Biochemist: The target is a DUF1993 domain-containing protein from Paraburkholderia panacisoli, possibly just one domain of it, and the binder is a nanobody.

Target sequence: MVFSLYDVSIPVMIRGLGIMSQYFEQASAFAAENNINPTVLVEARLAPDMLPLAGQVQRASDNAKGAIERLTGREMPSFPDNETTFADLQDRIKKTISLLEAVKPDEIKDSEDLHVEMRFGGVDNVLRRDTYALTFLLPSFFFHVTTMHNILRHNGLKIGKVDYIGALTRVEA

Starting nanobody, numbered sequentially along the chain: QVQLQESGGGLVQPGGSLRLSCAASGSVSSIDTLGWYRQPPGKQREWVATITYKDKIDYADSVKGRFAISRDNAKNTVYLQMNDLKPEDTAVYYCNAKGDSFQSWGQGTQVTVSS

In silico complex, binder last:
């Protein structure tokens, strides 16, 4: 059995964005229960020079949109980084999932001769598509999902690895 | 990391103009987005404008048509031209730099528009 580039990118990121969406539902309930202004959580960060919660969502969203452009050649809409509320960030997550859901498996070709051009760390790179997906895209995307998890956990949400992994698709008994 | 130094704030009459500057130093090649935020008296910091390394520009609705963001890559400097200033534009203006996983802020510059 061979996994396609589609299999390891599109549905994986849809699932990860779904986890971020569930975290906002939990964060909203937590803020209401503890009489916390949600803006405190939206702007929360683990270190002064790290991106805040909003930034983690924005970067995960941009990773997903960038993957669509690089793997399909589609032009994606620009999402400015102007979200200030949980609802704004949920809307961004919803729009990003909708873009991913529109991608069909046959739009992503598994060819050694197809490359990805991308900038990282101020450096322009040309990567094989599998190298891009496995060594940059997935690690970068889940870096931001995990950082969102850790920001919320640090601020008191009772979330753990079970929440991060999410519901598993089981084989029927 | 990235250090940011703002300048150009001051006192101005309604309808007047100011140009803010922000010089970036350090790991400037790591910057993906430069921007301006402001904190009005007694309010939370709010977004004003951003410019990406590909020159994609976005503005808050409250400043569209009056403010213009630009940059000079040779000087690693971002500017905010503020025209037709109103009393509600009074705030401390902060320069912001973002990369893949970091964000840096300047110390801020005061803009006061007297009514």
């Amino acid at each position: 059995m061979v996994f396609s580039l589609y299999d390891v990118s599109i549905p994986v990121m849809i699932r990860g964005l779904g986890i971020m969406s569930q975290y906002f539902e939990q964060a909203s309930a937590f803020a209401a229960e503890n009489n916390i202004n949600p803006t405190v959580l939206v702007e929360a960060r683990l270190a002064p020079d790290m991106l805040p919660l909003a930034g983690q969502v924005q970067r995960a969203s941009d990773n997903a949109k960038g993957a669509i452009e690089r793997l399909t050649g589609r032009e994606m809409p620009s999402f400015p980084d102007n979200e200030t509320t949980f609802a704004d960030l949920q809307d961004r997550i919803k729009k990003t999932i909708s873009l991913l859901e529109a991608v069909k498996p046959d739009e992503i070709k598994d060819s050694e001769d197809l490359h990805v051009e991308m900038r990282f760390g101020g450096v322009d790179n040309v990567l094989r598509r599998d190298t891009y997906a496995l060594t940059f895209l997935l690690p970068s995307f889940f870096f931001h999902v995990t950082t969102m998890h850790n920001i919320l956990r640090h601020n008191g949400l009772k979330i753990g690895k079970v929440d991060y992994i999410g519901a598993l698709t089981r084989v029927e008994a | 990391q990235v250090q940011l130094q703002e300048s150009g704030g001051g006192l101005v009459q309604p309808g007047g103009s100011l140009r803010l500057s922000c010089a970036a130093s350090g790991s400037v090649s790591s910057i993906d987005t430069l921007g301006w935020y402001r904190q009005p008296p007694g309010k939370q910091r709010e977004w004003v404008a951003t410019i990406t390394y590909k020159d994609k520009i976005d503005y808050a609705d409250s400043v569209k048509g009056r403010f213009a963001i630009s940059r000079d890559n040779a000087k690693n400097t971002v500017y905010l031209q503020m025209n037709d200033l109103k009393p509600e534009d009074t705030a401390v203006y902060y320069c912001n730099a973002k990369g893949d996983s970091f964000q840096s802020w300047g110390q801020g510059t005061q803009v006061t528009v007297s009514s």

What is the site like?

Structural biologist: It combines helix residues such as R59, R70 and F143, strand residues R119 and F120, and loops carrying D49 to P52, S78 to N82, and G121 and G122. All structures and effects on binding here are computed, reflecting how a model judges the interface rather than any measurement.

Biochemist: The first trial pairs D58S in the nanobody's CDR2 with G99D in CDR3. What happens?

Structural biologist: Together they are predicted to be neutral, so the parent sequence, our best so far, stays. D58 rests against the target's P80, which serine only grazes, while position 99 remains marginal to the target's L51 and R59. Elsewhere the binder gains hydrogen bonds to D49 and L51 but loses S101's contact with F143, so gains and losses may cancel.

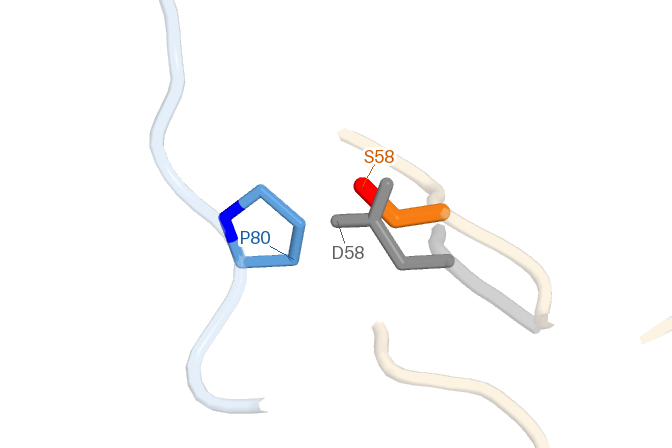
D58S beside the target's P80, with the old side chain gray, the new one orange and target residues blue. Each close-up shows one of several predicted models, with close polar atoms joined by dashes; some don't hold up in repeat predictions, and the text doesn't count them.

Biochemist: What about S30H in CDR1 with F102W in CDR3?

Structural biologist: This pair is predicted to be beneficial and enters the parent sequence. S30 has no steady partner, whereas histidine just reaches the target's G121 and G122. Tryptophan, like phenylalanine, only skims the target's D49, M50 and L51, and the binder's D100 loses a backbone hydrogen bond to H144. These contacts hardly explain the gain, and this trial cannot separate the substitutions.

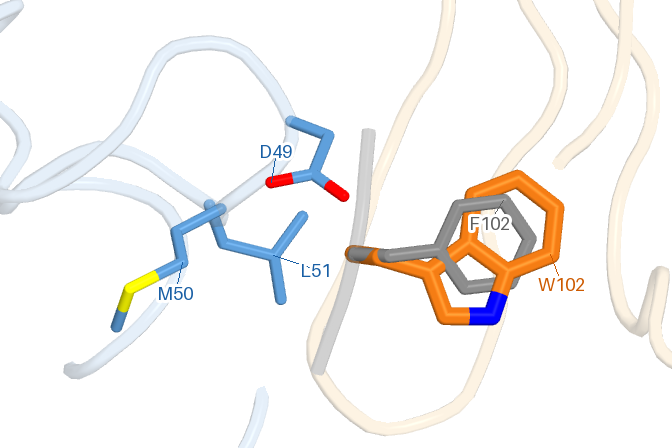
F102W with the target's D49, M50 and L51.

Biochemist: And S29R, also in CDR1?

Structural biologist: It is predicted to be neutral and is not kept. Both residues hydrogen-bond to the target's R119 through their backbone, which probably makes the side chain unimportant.

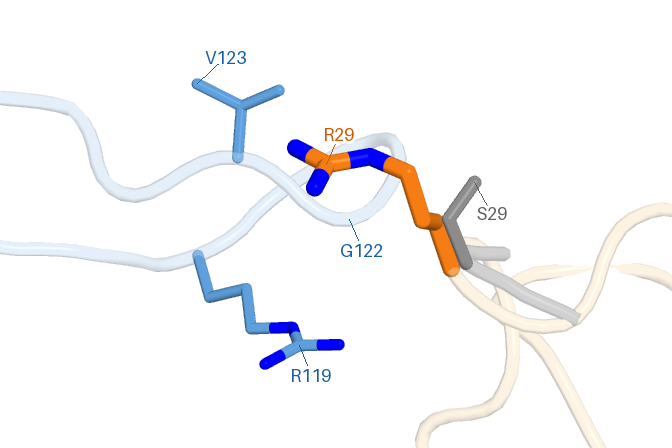
S29R with the target's R119, G122 and V123.

Biochemist: How do D100S and S101Y fare together in CDR3?

Structural biologist: They are predicted to be strongly deleterious and are dropped. In the parent sequence, the binder's D100 lies against the target's F120, and S101 against F143. The variant cannot be placed reliably, so its contacts are unknown. Losing the aspartate or crowding in a tyrosine could each be responsible.

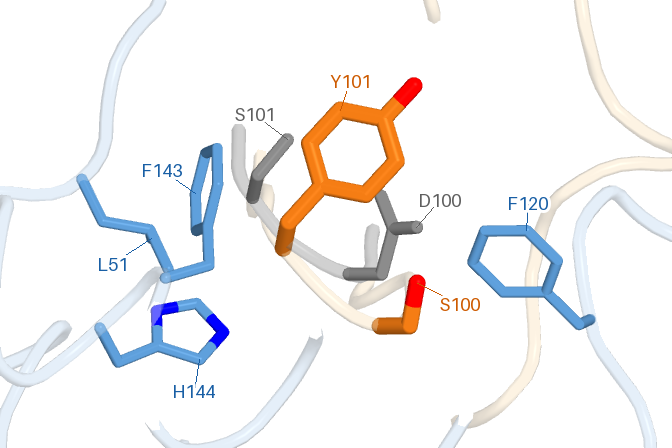
D100S and S101Y with the target's L51, F120, F143 and H144.

Biochemist: What does G99K do in the same loop?

Structural biologist: It is predicted to be strongly deleterious, so glycine stays. G99 is only just within reach of the target's L51 and R59, and lysine leaves the binding arrangement uncertain. Aspartate was tolerated here alongside D58S, so I suspect lysine's length, or its positive charge near R59, rather than a strict need for glycine.

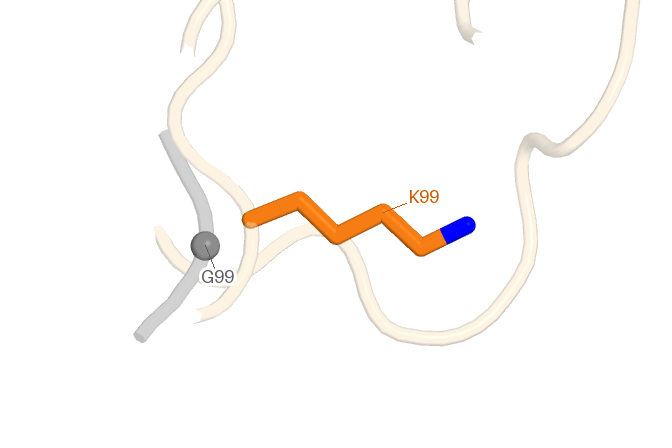
G99K, with no target residue close enough to be drawn.

Biochemist: Back in CDR2, what about D58H?

Structural biologist: D58H is predicted to be beneficial and joins the parent sequence. By now the aspartate hydrogen-bonds to the target's S78. Histidine keeps that bond and also lies against S78 and P80. Its ring plausibly suits this loop by offering both a polar nitrogen and a flat face for the proline.

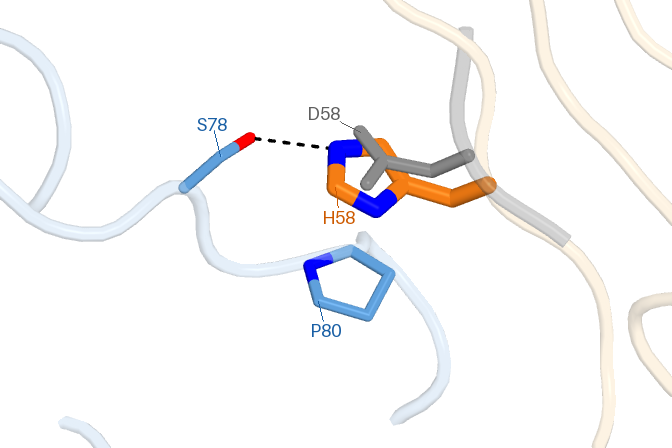
D58H with the target's S78 and P80.

Biochemist: And S101D in CDR3?

Structural biologist: In this parent sequence it is predicted to be deleterious, and serine stays. Either residue contacts the target's F143, but the binder's H58 loses its packing with P80, and K98 its packing with L51. The cost may come from a shift across the interface.

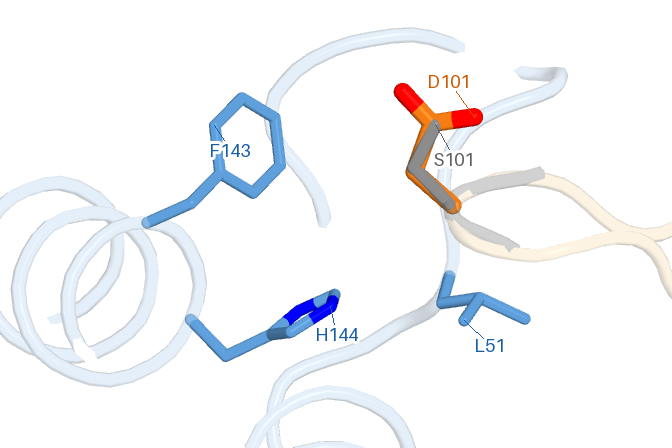
S101D with the target's L51, F143 and H144.

Biochemist: What is the effect of K98F, also in CDR3?

Structural biologist: The substitution is predicted to be strongly deleterious and is discarded. K98 leans on the target's L51 and forms a salt bridge with D81, despite lying near the positive R59. With phenylalanine, no dependable complex emerges. Lysine's flexible, greasy stem and charged tip probably suit this mixed patch better than a rigid ring.

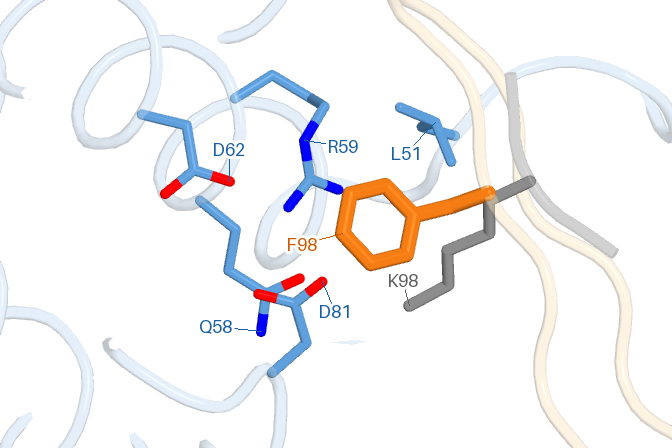
K98F with the target's L51, Q58, R59, D62 and D81.

Biochemist: What about reversing a charge in CDR1 with D32R?

Structural biologist: That is predicted to be beneficial, and R32 is carried forward. Aspartate only brushes the target's R119, whereas arginine hydrogen-bonds to its backbone, so reach and a hydrogen-bond donor seem to matter more than charge matching. The binder's S29 and H30 also settle against G122. Meanwhile its K98 loses the D81 salt bridge and moves away from R59, and its K54 approaches the like-charged R70.

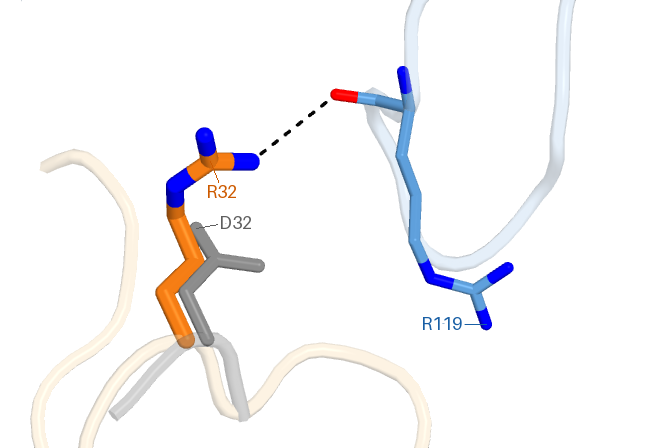
D32R with the target's R119.

Biochemist: How does S29N compare with this parent sequence?

Structural biologist: It is predicted to be neutral, so serine remains. Asparagine sits against the target's G122 just as serine does. Taken with S29R, this suggests a tolerant position.

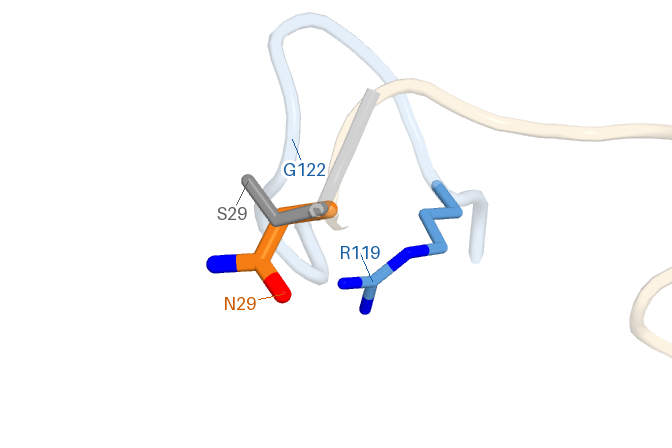
S29N with the target's R119 and G122.

Biochemist: What happens in CDR2 with H58A?

Structural biologist: Alanine is predicted to be deleterious and is not adopted. It gives up histidine's hydrogen bond and packing at the target's S78 and scarcely reaches P80, while the binder's S29 leaves G122. K98 regains its salt bridge with D81 and D100 bonds to the G121 backbone, but these apparently do not compensate.

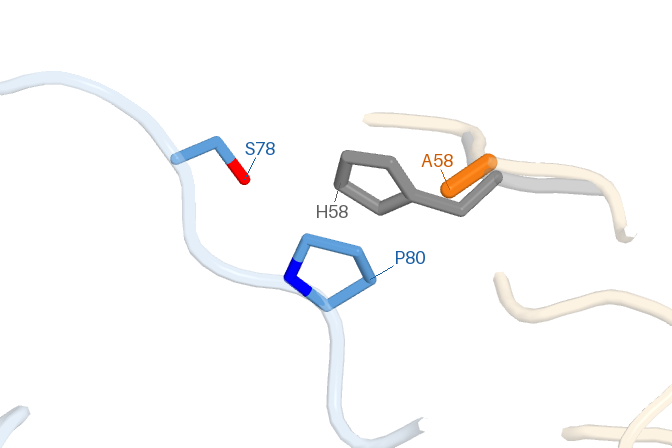
H58A with the target's S78 and P80.

Biochemist: And H58N?

Structural biologist: This too is predicted to be deleterious, so histidine stays. Asparagine preserves the hydrogen bond to the target's S78 but not the packing with S78 and P80, and the changes elsewhere match those with alanine. That suggests the bond alone is insufficient and the ring's packing matters.

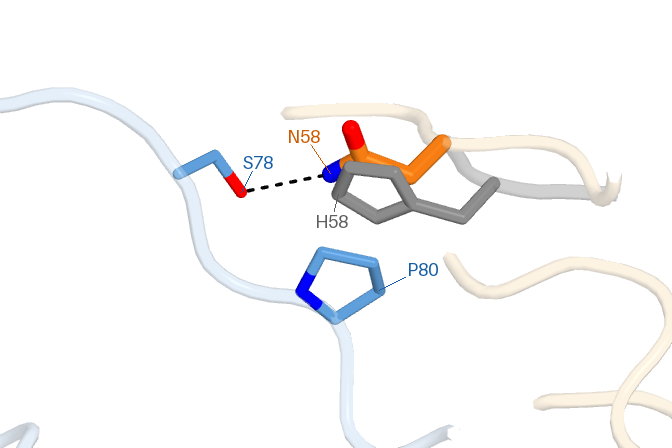
H58N with the target's S78 and P80.

Biochemist: What about D100E with Q103N in CDR3?

Structural biologist: The combination is predicted to be strongly deleterious and is set aside. In the parent sequence, D100 meets the target's F120, while Q103 lies against L51 and makes a backbone-to-backbone hydrogen bond with D49. The variant has no trustworthy placement. Each substitution keeps its functional group and changes length by one carbon, which hints at tight geometry, though either could be at fault.

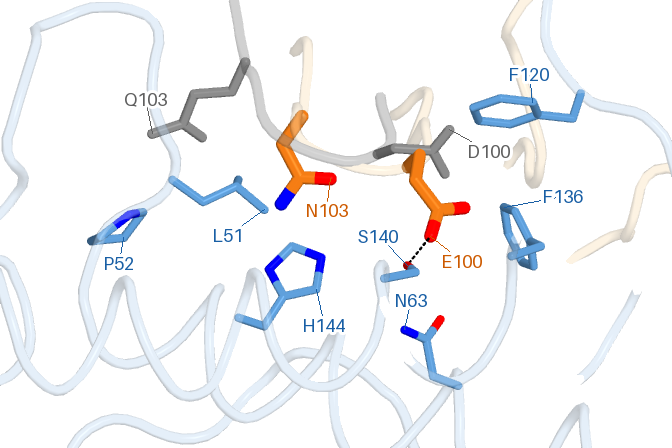
D100E and Q103N with the target's L51, P52, N63, F120, F136, S140 and H144.

Biochemist: What does the reversion H30S do in CDR1?

Structural biologist: It is predicted to be deleterious, and H30 is retained. Histidine fits against the target's G121 and G122, whose lack of side chains lets a ring come close. Serine makes only glancing contact, and the binder's R32 loses its bond to the R119 backbone. This isolates a contribution from H30 in the current parent sequence, perhaps partly through positioning R32.

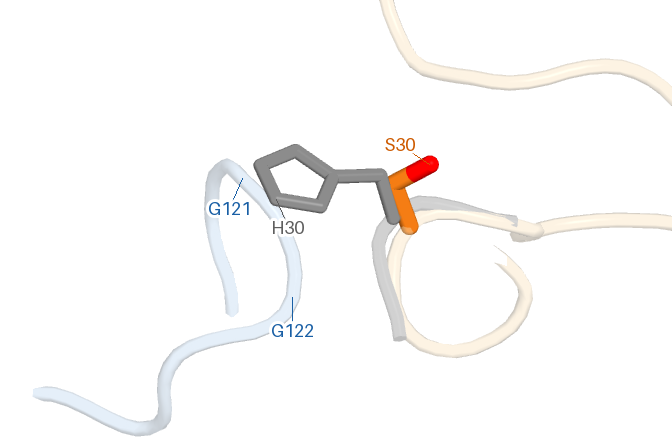
H30S with the target's G121 and G122.

Biochemist: And H30S together with H58D?

Structural biologist: Together they are predicted to be strongly deleterious, and neither is kept. Serine is left grazing the target's G122, and aspartate only skims S78 and P80, without the hydrogen bond. The binder's S29 also leaves G122, although D100 gains a bond to the G121 backbone. The drop exceeds that of H30S alone, suggesting that each histidine contributes.

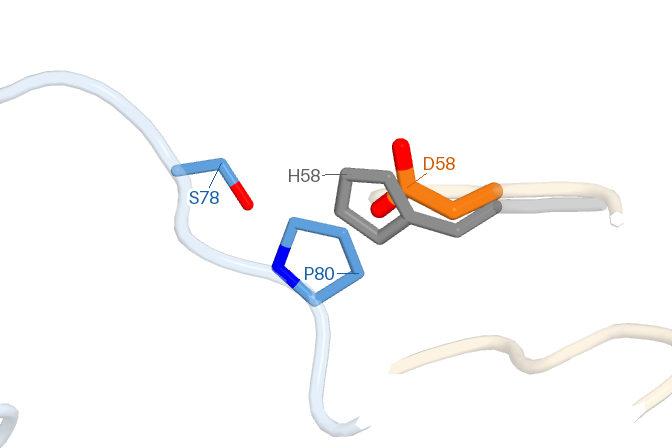
H58D with the target's S78 and P80.

Biochemist: What does S101D do in the current parent sequence?

Structural biologist: This time it is predicted to be beneficial, and it is kept. Aspartate contacts the target's F143 as serine does, but now the binder's K98 regains its salt bridge with D81, and the packing losses seen earlier do not recur. The backgrounds differ only by D32R, so the effect appears to depend on that substitution. The salt bridge is an incomplete explanation, since it also returns with H58A and H58N.

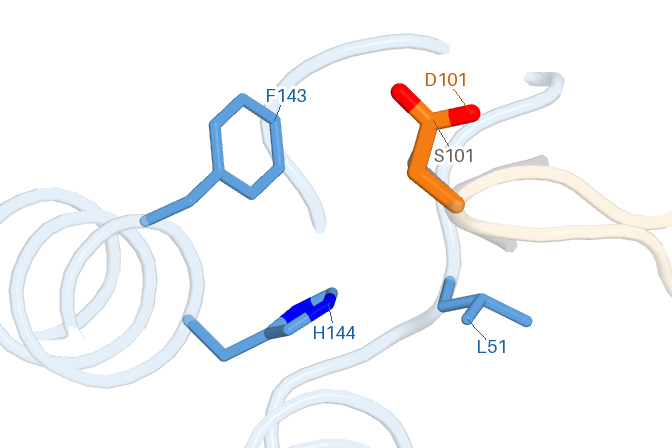
S101D with the target's L51, F143 and H144.

Biochemist: Which design comes out best overall?

Structural biologist: The one carrying S30H, D32R, D58H, S101D and F102W. Its interface is modelled with confidence, and its predicted binding is far better than that of the starting nanobody.

Final sequence: QVQLQESGGGLVQPGGSLRLSCAASGSVSHIRTLGWYRQPPGKQREWVATITYKDKIHYADSVKGRFAISRDNAKNTVYLQMNDLKPEDTAVYYCNAKGDDWQSWGQGTQVTVSS

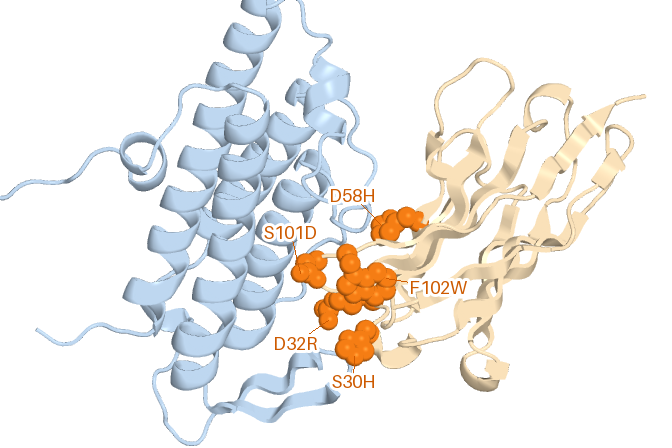
The whole final complex, with the target pale blue, the binder pale orange and side chains that differ from the start as orange spheres.

Biochemist: So what does this target want from a binder?

Structural biologist: The predictions favor side chains that fit closely against its loops and hydrogen-bond to them. In CDR1, that means histidine at 30 against the target's G121 and G122, and arginine at 32 reaching the R119 backbone, while position 29 tolerates several polar residues. In CDR2, they favor histidine at 58, which both bonds to S78 and covers P80. The binder's W47, Y53 and K56 also contact the target, but are untested.

In CDR3, the predictions favor keeping lysine at 98 between the target's L51 and D81, along with D100 against F120 and Q103 beside D49 and L51, though those two are only changed in pairs. Aspartate at 101, against F143, is favored only with R32 present, and W102 has no separately established benefit. The predictions argue against serine at 30, against alanine, asparagine or aspartate at 58, and most strongly against phenylalanine at 98, lysine at 99, or the paired substitutions D100S with S101Y and D100E with Q103N.